Side-chain swaps in a minibinder against a BLUF domain-containing protein

The target was a BLUF domain-containing protein from Sphingomonadales, possibly a single domain of it: MLSVTYVSVADPLISDEDIVAILVSARRNNARDELTGALVYNGHNFLQLLEGPDDRVEACLAVIRDDPRHSGMVEVRRRAVETRDFGEWAMLYDPRFEWRGDGLARLAANGRIDAQDERIFANFMALGRRPRVG

The starting design was a 72-residue minibinder: MGRVIKVDKKEETVPLYPGTNIIVILYKSSSKEVEIEKLSKNINVEKTIDRENNIIWVRTDKPGYLKVRVID

Here is the predicted structure of the unmutated complex.
Amino acid sequence: MLSVTYVSVADPLISDEDIVAILVSARRNNARDELTGALVYNGHNFLQLLEGPDDRVEACLAVIRDDPRHSGMVEVRRRAVETRDFGEWAMLYDPRFEWRGDGLARLAANGRIDAQDERIFANFMALGRRPRVG
Amino acid sequence: MGRVIKVDKKEETVPLYPGTNIIVILYKSSSKEVEIEKLSKNINVEKTIDRENNIIWVRTDKPGYLKVRVID
């Protein structure tokens, strides 16, 4: 299996309703294609992790890269994996992500994620606006 | 404003716009050192360098220019 992490630019005027619409679409498409993953939003960018069969991950990335609605998308990490970190979620999203280094890992299937991915997520969230708990 | 920049050259000049600039900088794993230099006065640069992933996470809040320098 393949695990790929990528960053994209969020619309400056994006709303919570827009994010819900993105999640609904991503969850449906991922369930169809045997993909799992996570999405975090830092107020300026999205960071997404996608995991699953190599050919399905690559096909999904190709569609995203060719879609004119996606801007600034860049892959930041890719690795071959034997197990899924987010296998219970077509797309995990928590708007109340905590900045304690292991916040996202607590929602992963085994309570752990890859240490380098965890650093990427933590550093990404530290740059952006902190979401309010609510 | 969020941006992602791949640094393919030994150095790259990065423009900064008014307001918040969030910049994700990717550099080659073969690089020995990566440096951020302020080319403009009165800019405050917050950065975190993740050398294992070859990423520099940058936030600034003033217009100006940064230079990203890669040392092989």
């Amino acid at each position: 299996m393949l695990s790929v992490t990528y960053v994209s630019v969020a619309d400056p005027l994006i709303s919570d309703e827009d994010i819900v619409a993105i999640l609904v679409s991503a969850r449906r498409n991922n369930a169809r294609d045997e993909l799992t993953g996570a999405l975090v939003y830092n107020g300026h960018n999205f960071l997404q992790l996608l995991e699953g069969p190599d050919d399905r991950v690559e096909a999904c990335l190709a569609v995203i890269r060719d879609d004119p609605r996606h801007s600034g998308m860049v892959e930041v990490r890719r690795r071959a994996v034997e197990t899924r970190d987010f296998g219970e979620w077509a797309m995990l999203y928590d708007p109340r992500f905590e900045w304690r280094g292991d916040g996202l890992a607590r929602l992963a299937a085994n309570g752990r994620i890859d240490a380098q991915d965890e650093r990427i997520f933590a550093n990404f969230m530290a740059l952006g606006r902190r979401p309010r708990v609510g | 404003m969020g941006r992602v920049i791949k640094v393919d050259k030994k150095e790259e000049t990065v423009p900064l716009y008014p307001g918040t600039n969030i910049i994700v900088i990717l550099y080659k794993s073969s690089s020995k050192e990566v440096e951020i230099e302020k080319l403009s006065k009165n800019i405050n640069v917050e950065k975190t360098i993740d050398r294992e992933n070859n990423i520099i996470w940058v936030r600034t809040d003033k217009p100006g220019y940064l230079k990203v320098r890669v040392i092989d």

Every structure and binding outcome here came from computation, and none was measured.

The first variant, R to Y at position 59, was predicted to associate with the target less readily than the starting design. The binder's R59, on strand 6, had rested against target L127 and hydrogen-bonded to its backbone. The tyrosine variant could not be placed reliably, so loss of that bond was only a possible explanation. The starting sequence remained the working design.

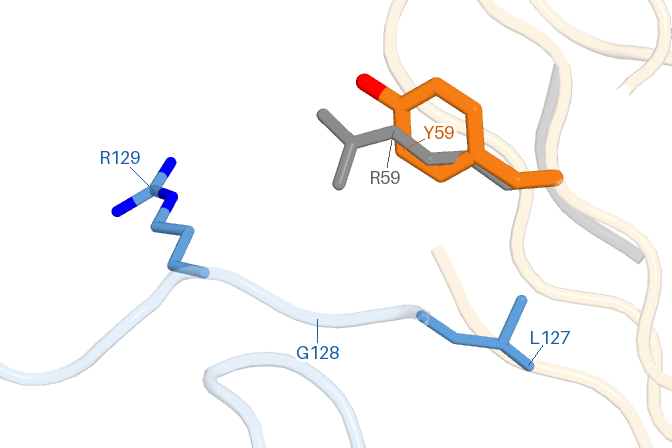
R to Y at position 59, overlaid on the earlier pose, with the old side chain gray, the new one orange, and target L127, G128 and R129 blue. Each close-up shows one of several predicted models, with close polar atoms joined by dashes; the description keeps to bonds found in a majority of the models.

With D swapped to E at position 50, recognition of the target was expected to deteriorate. The binder's D50, on strand 5, had only grazed target R119, I120 and N123. Glutamate kept the charge, so its extra length may have fitted poorly beside this helix, although no dependable complex emerged to show it. D50 stayed.

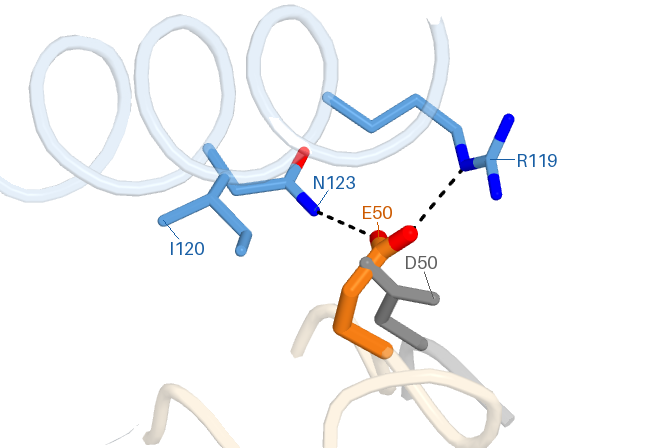
D to E at position 50, with target R119, I120 and N123.

Next came W to H at position 57, which gave a far looser predicted binder than the working design. From strand 6, the binder's W57 had lain against I120, N123, F124 and L127, a largely hydrophobic face of a target helix. The variant's position was uncertain, but histidine was probably too small and polar to cover that face. The swap was dropped.

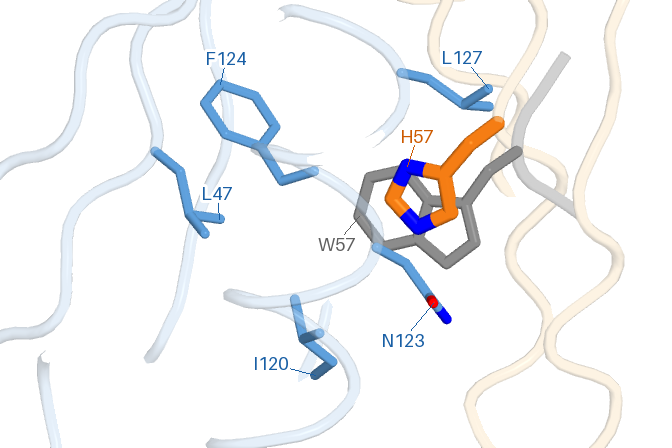
W to H at position 57, with target L47, I120, N123, F124 and L127.

For M to Q at position 1, the computed call was improved binding. The binder's terminal M1 had brushed target H44, whereas Q1 settled against P12 in a target loop. Elsewhere, binder E52 gained a backbone hydrogen bond to target Q116. A polar side chain may have suited the chain end better, or the benefit may have come from a small shift of the whole binder. Q1 joined the working design.

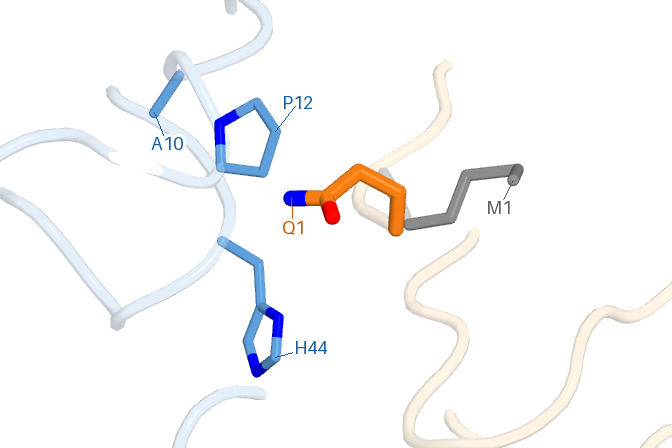
M to Q at position 1, with target A10, P12 and H44.

The modelled verdict on W to Y at position 57 was roughly unchanged binding. Tyrosine kept tryptophan's contacts with target N123, F124 and L127 but lost I120. Meanwhile, binder T20 reached target L127, and binder I22 reached target N45 and F124. A large aromatic ring apparently did most of the job, with its neighbors perhaps making up the difference. W57 was retained.

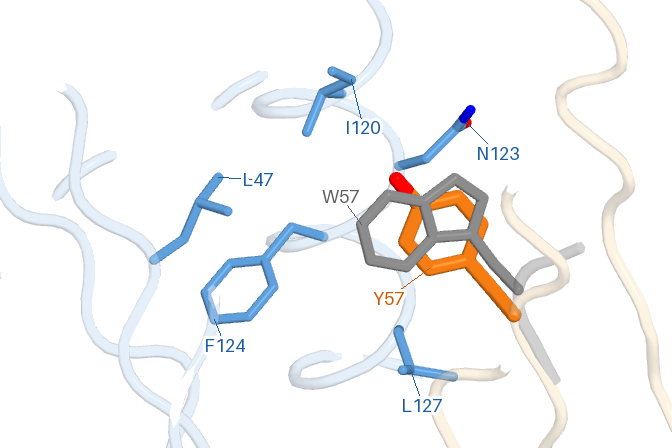
W to Y at position 57, with target L47, I120, N123, F124 and L127.

Predicted affinity for the variant with E to H at position 46 stayed about the same. The binder's E46, on strand 5, had no consistent partner, and histidine only skimmed target L127 and P131. Such glancing contact probably offered little, and the working design kept E46.

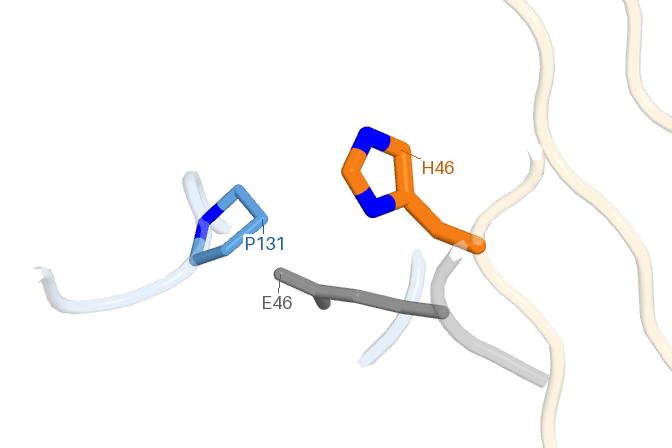
E to H at position 46, with target P131.

The variant with W to K at position 57 was predicted to associate far less readily than the working design. No trustworthy arrangement replaced tryptophan's fit against target I120, N123, F124 and L127. Lysine lacked a broad ring and would have brought a charge onto a mostly nonpolar surface, either of which could explain the loss. It was discarded.

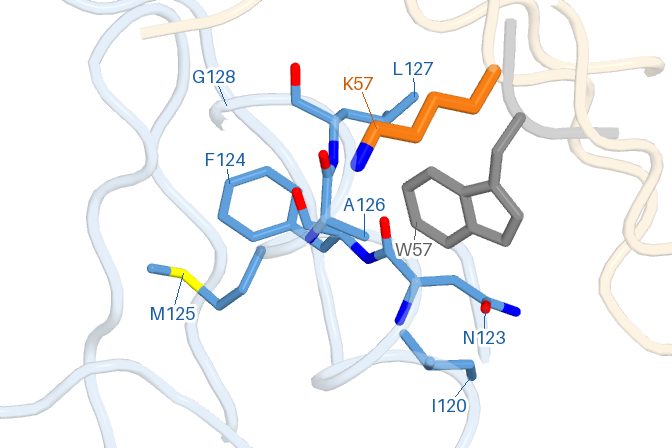
W to K at position 57, overlaid on the earlier pose, with target I120, N123, F124 and L127 among the residues drawn.

With R swapped to I at position 59, recognition was expected to deteriorate. Isoleucine's side chain could not reproduce arginine's hydrogen bond to the backbone of target L127, and it had less reach. Either might have mattered, but the modelled complex was too uncertain to tell. The swap was not kept.

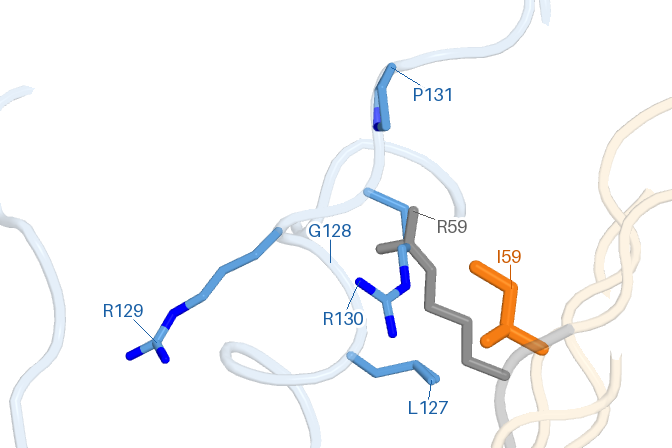
R to I at position 59, with target L127 through P131.

The next swap, G to Y at position 2, made a looser predicted binder. G2, in the binder's opening loop, had made only faint contact with target V9. The variant found no clear placement. A bulky ring may have crowded this spot, or the loop may have needed glycine's flexibility. G2 stayed.

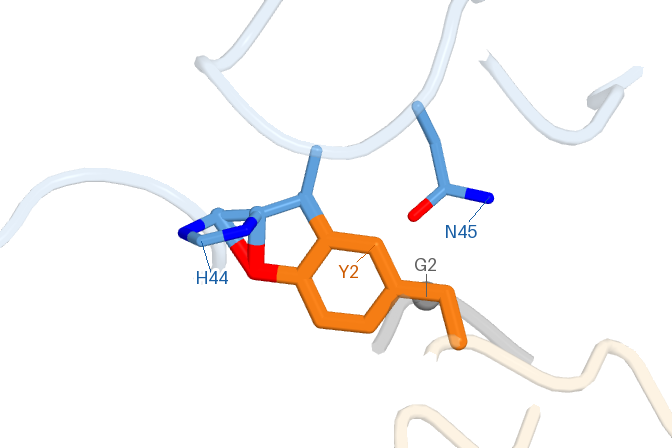
G to Y at position 2, with target H44 and N45.

For V to K at position 4, the computed call was weakened binding. The binder's V4, on strand 1, had nestled against V7 and V74 on the target's strands. Lysine held on to V74 but lost V7, suggesting that this nonpolar patch preferred a branched hydrocarbon to a flexible, charged chain. Lysine was set aside.

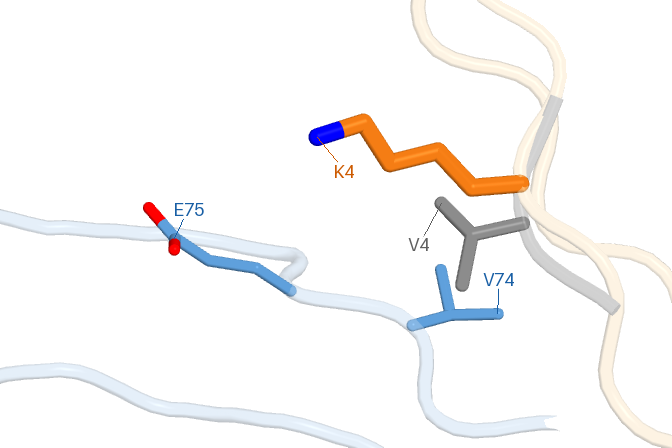
V to K at position 4, with the earlier binder overlaid on the new pose beside target V74 and E75.

The modelled verdict on T to V at position 20 together with R to Y at position 59 was improved binding. On binder strand 3, V20 kept threonine's contact with target H44 and added L127, plausibly helped by having a methyl in place of a hydroxyl. Binder Y59 gave up arginine's hold on target L127 to lie along the target loop at R130, P131 and V133, hydrogen-bonding to the P131 backbone. Binder P18 also met target V133, and binder I22 met target N45 and F124.

Both swaps were carried forward. Tyrosine alone had lowered predicted binding in the starting design, so valine may have covered target L127 as arginine left it. However, valine was never tried alone and the binder now also carried Q1, so neither swap could take the credit.

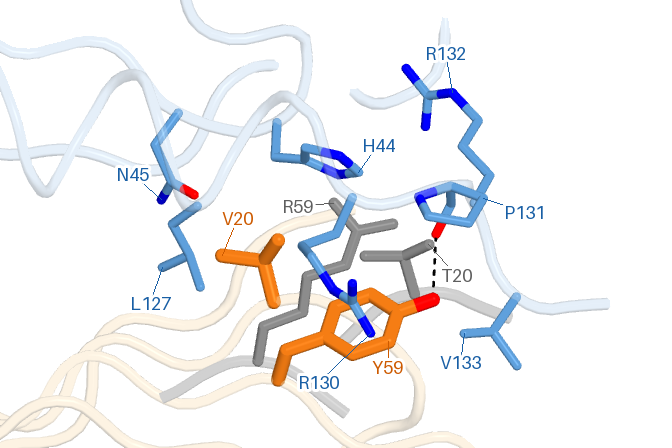
T to V at position 20 and R to Y at position 59, with target H44, N45, L127 and R130 through V133.

Predicted affinity for the variant combining E to H at position 52 with W to I at position 57 fell steeply. The binder's loop residue E52 had leaned on target Q116 and formed a salt bridge with target R119, while binder W57 had covered the helical face from I120 to L127. The variant, which could not be positioned with confidence, lacked both the negative charge and the large ring. Earlier results made the ring a suspect, but the effects could not be separated. Neither swap was kept.

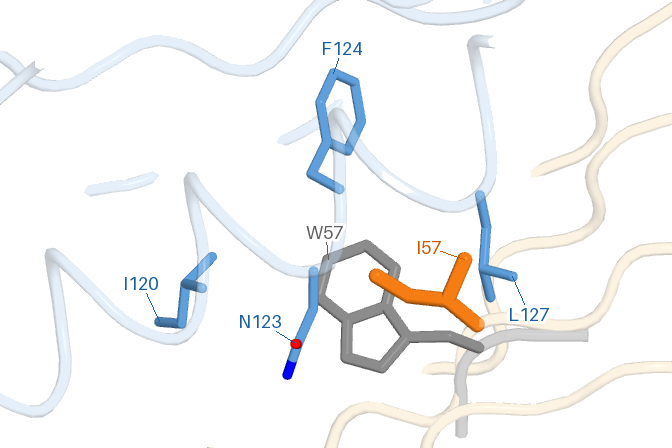
W to I at position 57, with target I120, N123, F124 and L127.

The variant with N to H at position 21 was predicted to associate more readily than the working design. This residue on binder strand 3 scarcely reached target L127 before or after. Its neighbor I22 gained contact with target V7, while binder Y59 lost its hydrogen bond to target P131. These mixed changes did not clearly explain the gain. H21 entered the working design.

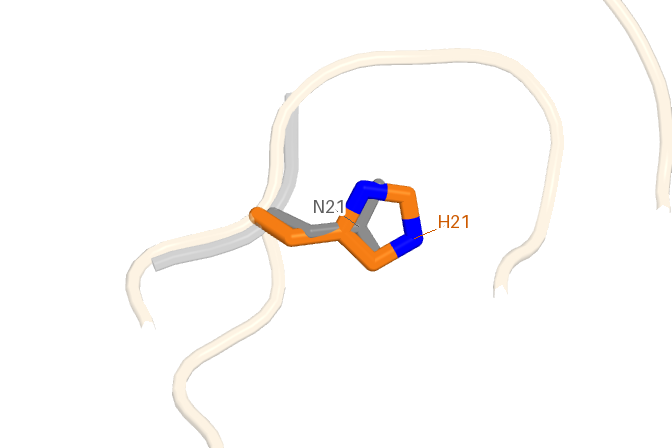
N to H at position 21, with no target residue near enough to draw.

With I swapped to M at position 22, recognition was expected to deteriorate sharply. From strand 3, the binder's I22 had fitted against target V7, N45 and F124, bridging the target's strands and helix. The variant gave no reliable complex to inspect. Since methionine is also hydrophobic, shape probably mattered, with a long, flexible chain standing in poorly for a compact, branched one. I22 stayed.

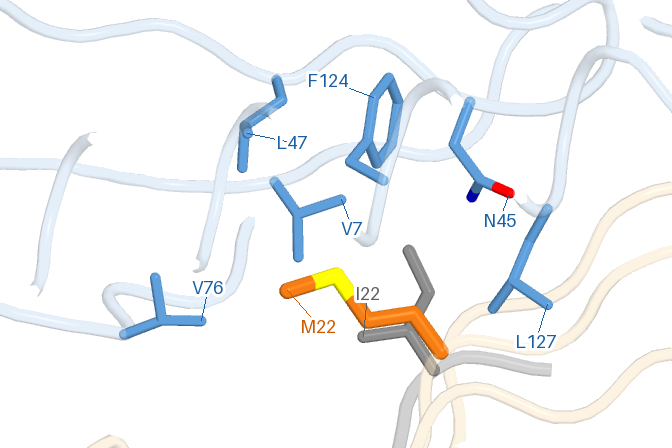
I to M at position 22, with target V7, N45, L47, V76, F124 and L127.

Then came V to I at position 4, which gave a tighter predicted binder. Isoleucine preserved valine's contacts with target V7, S8 and V74 and extended to V9, while binder G2 gained a backbone hydrogen bond to target N45. Unlike lysine, it added reach while remaining branched and nonpolar, which likely suited this valine-rich patch. I4 was adopted.

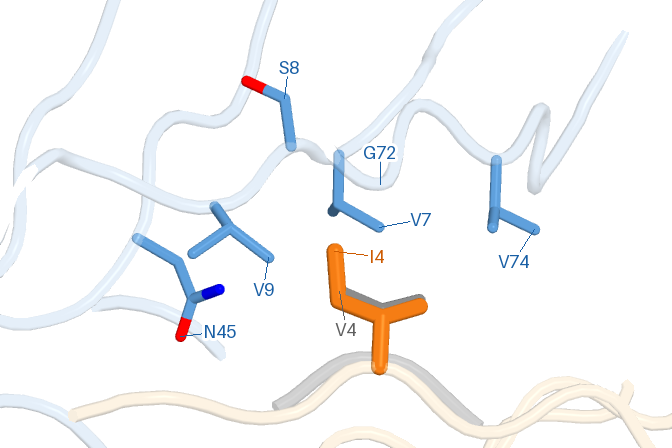
V to I at position 4, with target V7, S8, V9, N45, G72 and V74.

For P to K at position 18 together with V to I at position 20, the computed call was weakened binding. Binder loop residue 18 still touched target V133, and binder residue 20 still touched target H44 and L127, so the contacts did not explain the decline. Lost proline rigidity and crowding by isoleucine were both possible. Neither swap was adopted.

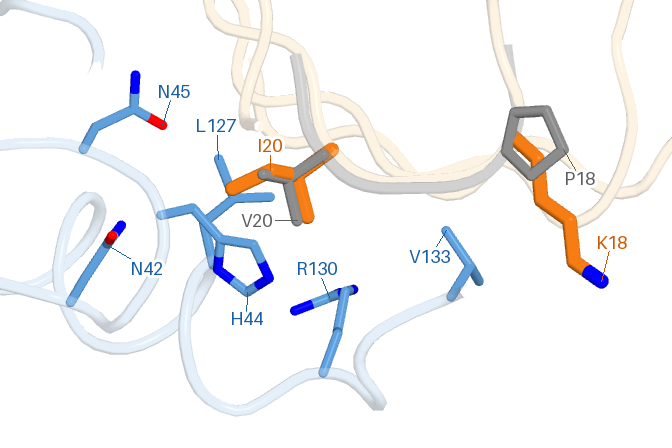
P to K at position 18 and V to I at position 20, with target N42, H44, N45, L127, R130 and V133.

The best design overall carried Q1, I4, V20, H21 and Y59, and was predicted to bind far better than the start: QGRIIKVDKKEETVPLYPGVHIIVILYKSSSKEVEIEKLSKNINVEKTIDRENNIIWVYTDKPGYLKVRVID

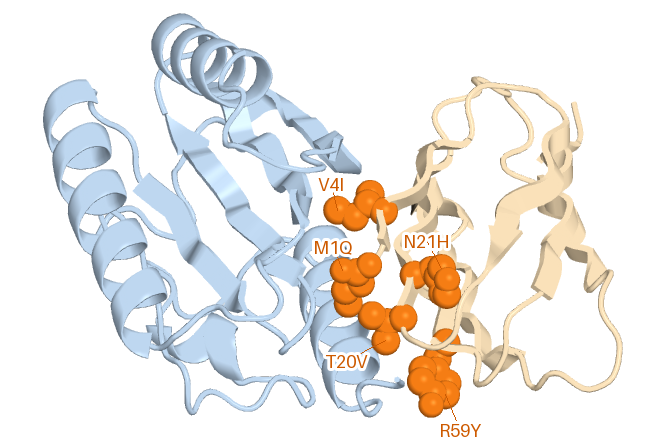
The whole final complex, with the target pale blue, the binder pale orange, and side chains that differ from the start as orange spheres.

The predictions favored a binder with a closely fitted hydrophobic center. That meant a large aromatic, W or Y, at position 57 against the target helix around F124 and L127, and isoleucine at position 22 against target V7, N45 and F124. Isoleucine at position 4 covered the target's strands, alongside binder V24 and I55, which were never varied. Valine at position 20 and tyrosine at position 59 were favored as a pair, the first against target H44 and L127 and the second along the target's R130, P131 and V133.

Around that center, the predictions favored glutamine at position 1, glycine at 2, histidine at 21 and aspartate at 50. In the final model, binder D50 and E46 formed salt bridges with target R119 and R130 respectively, although position 46 had earlier tolerated histidine. They argued against charge at position 4, bulk at 2, a longer acid at 50, isoleucine at 59, and lysine at 18 paired with isoleucine at 20. Most of all, they favored avoiding methionine at position 22 and a small polar ring or a charged chain at position 57.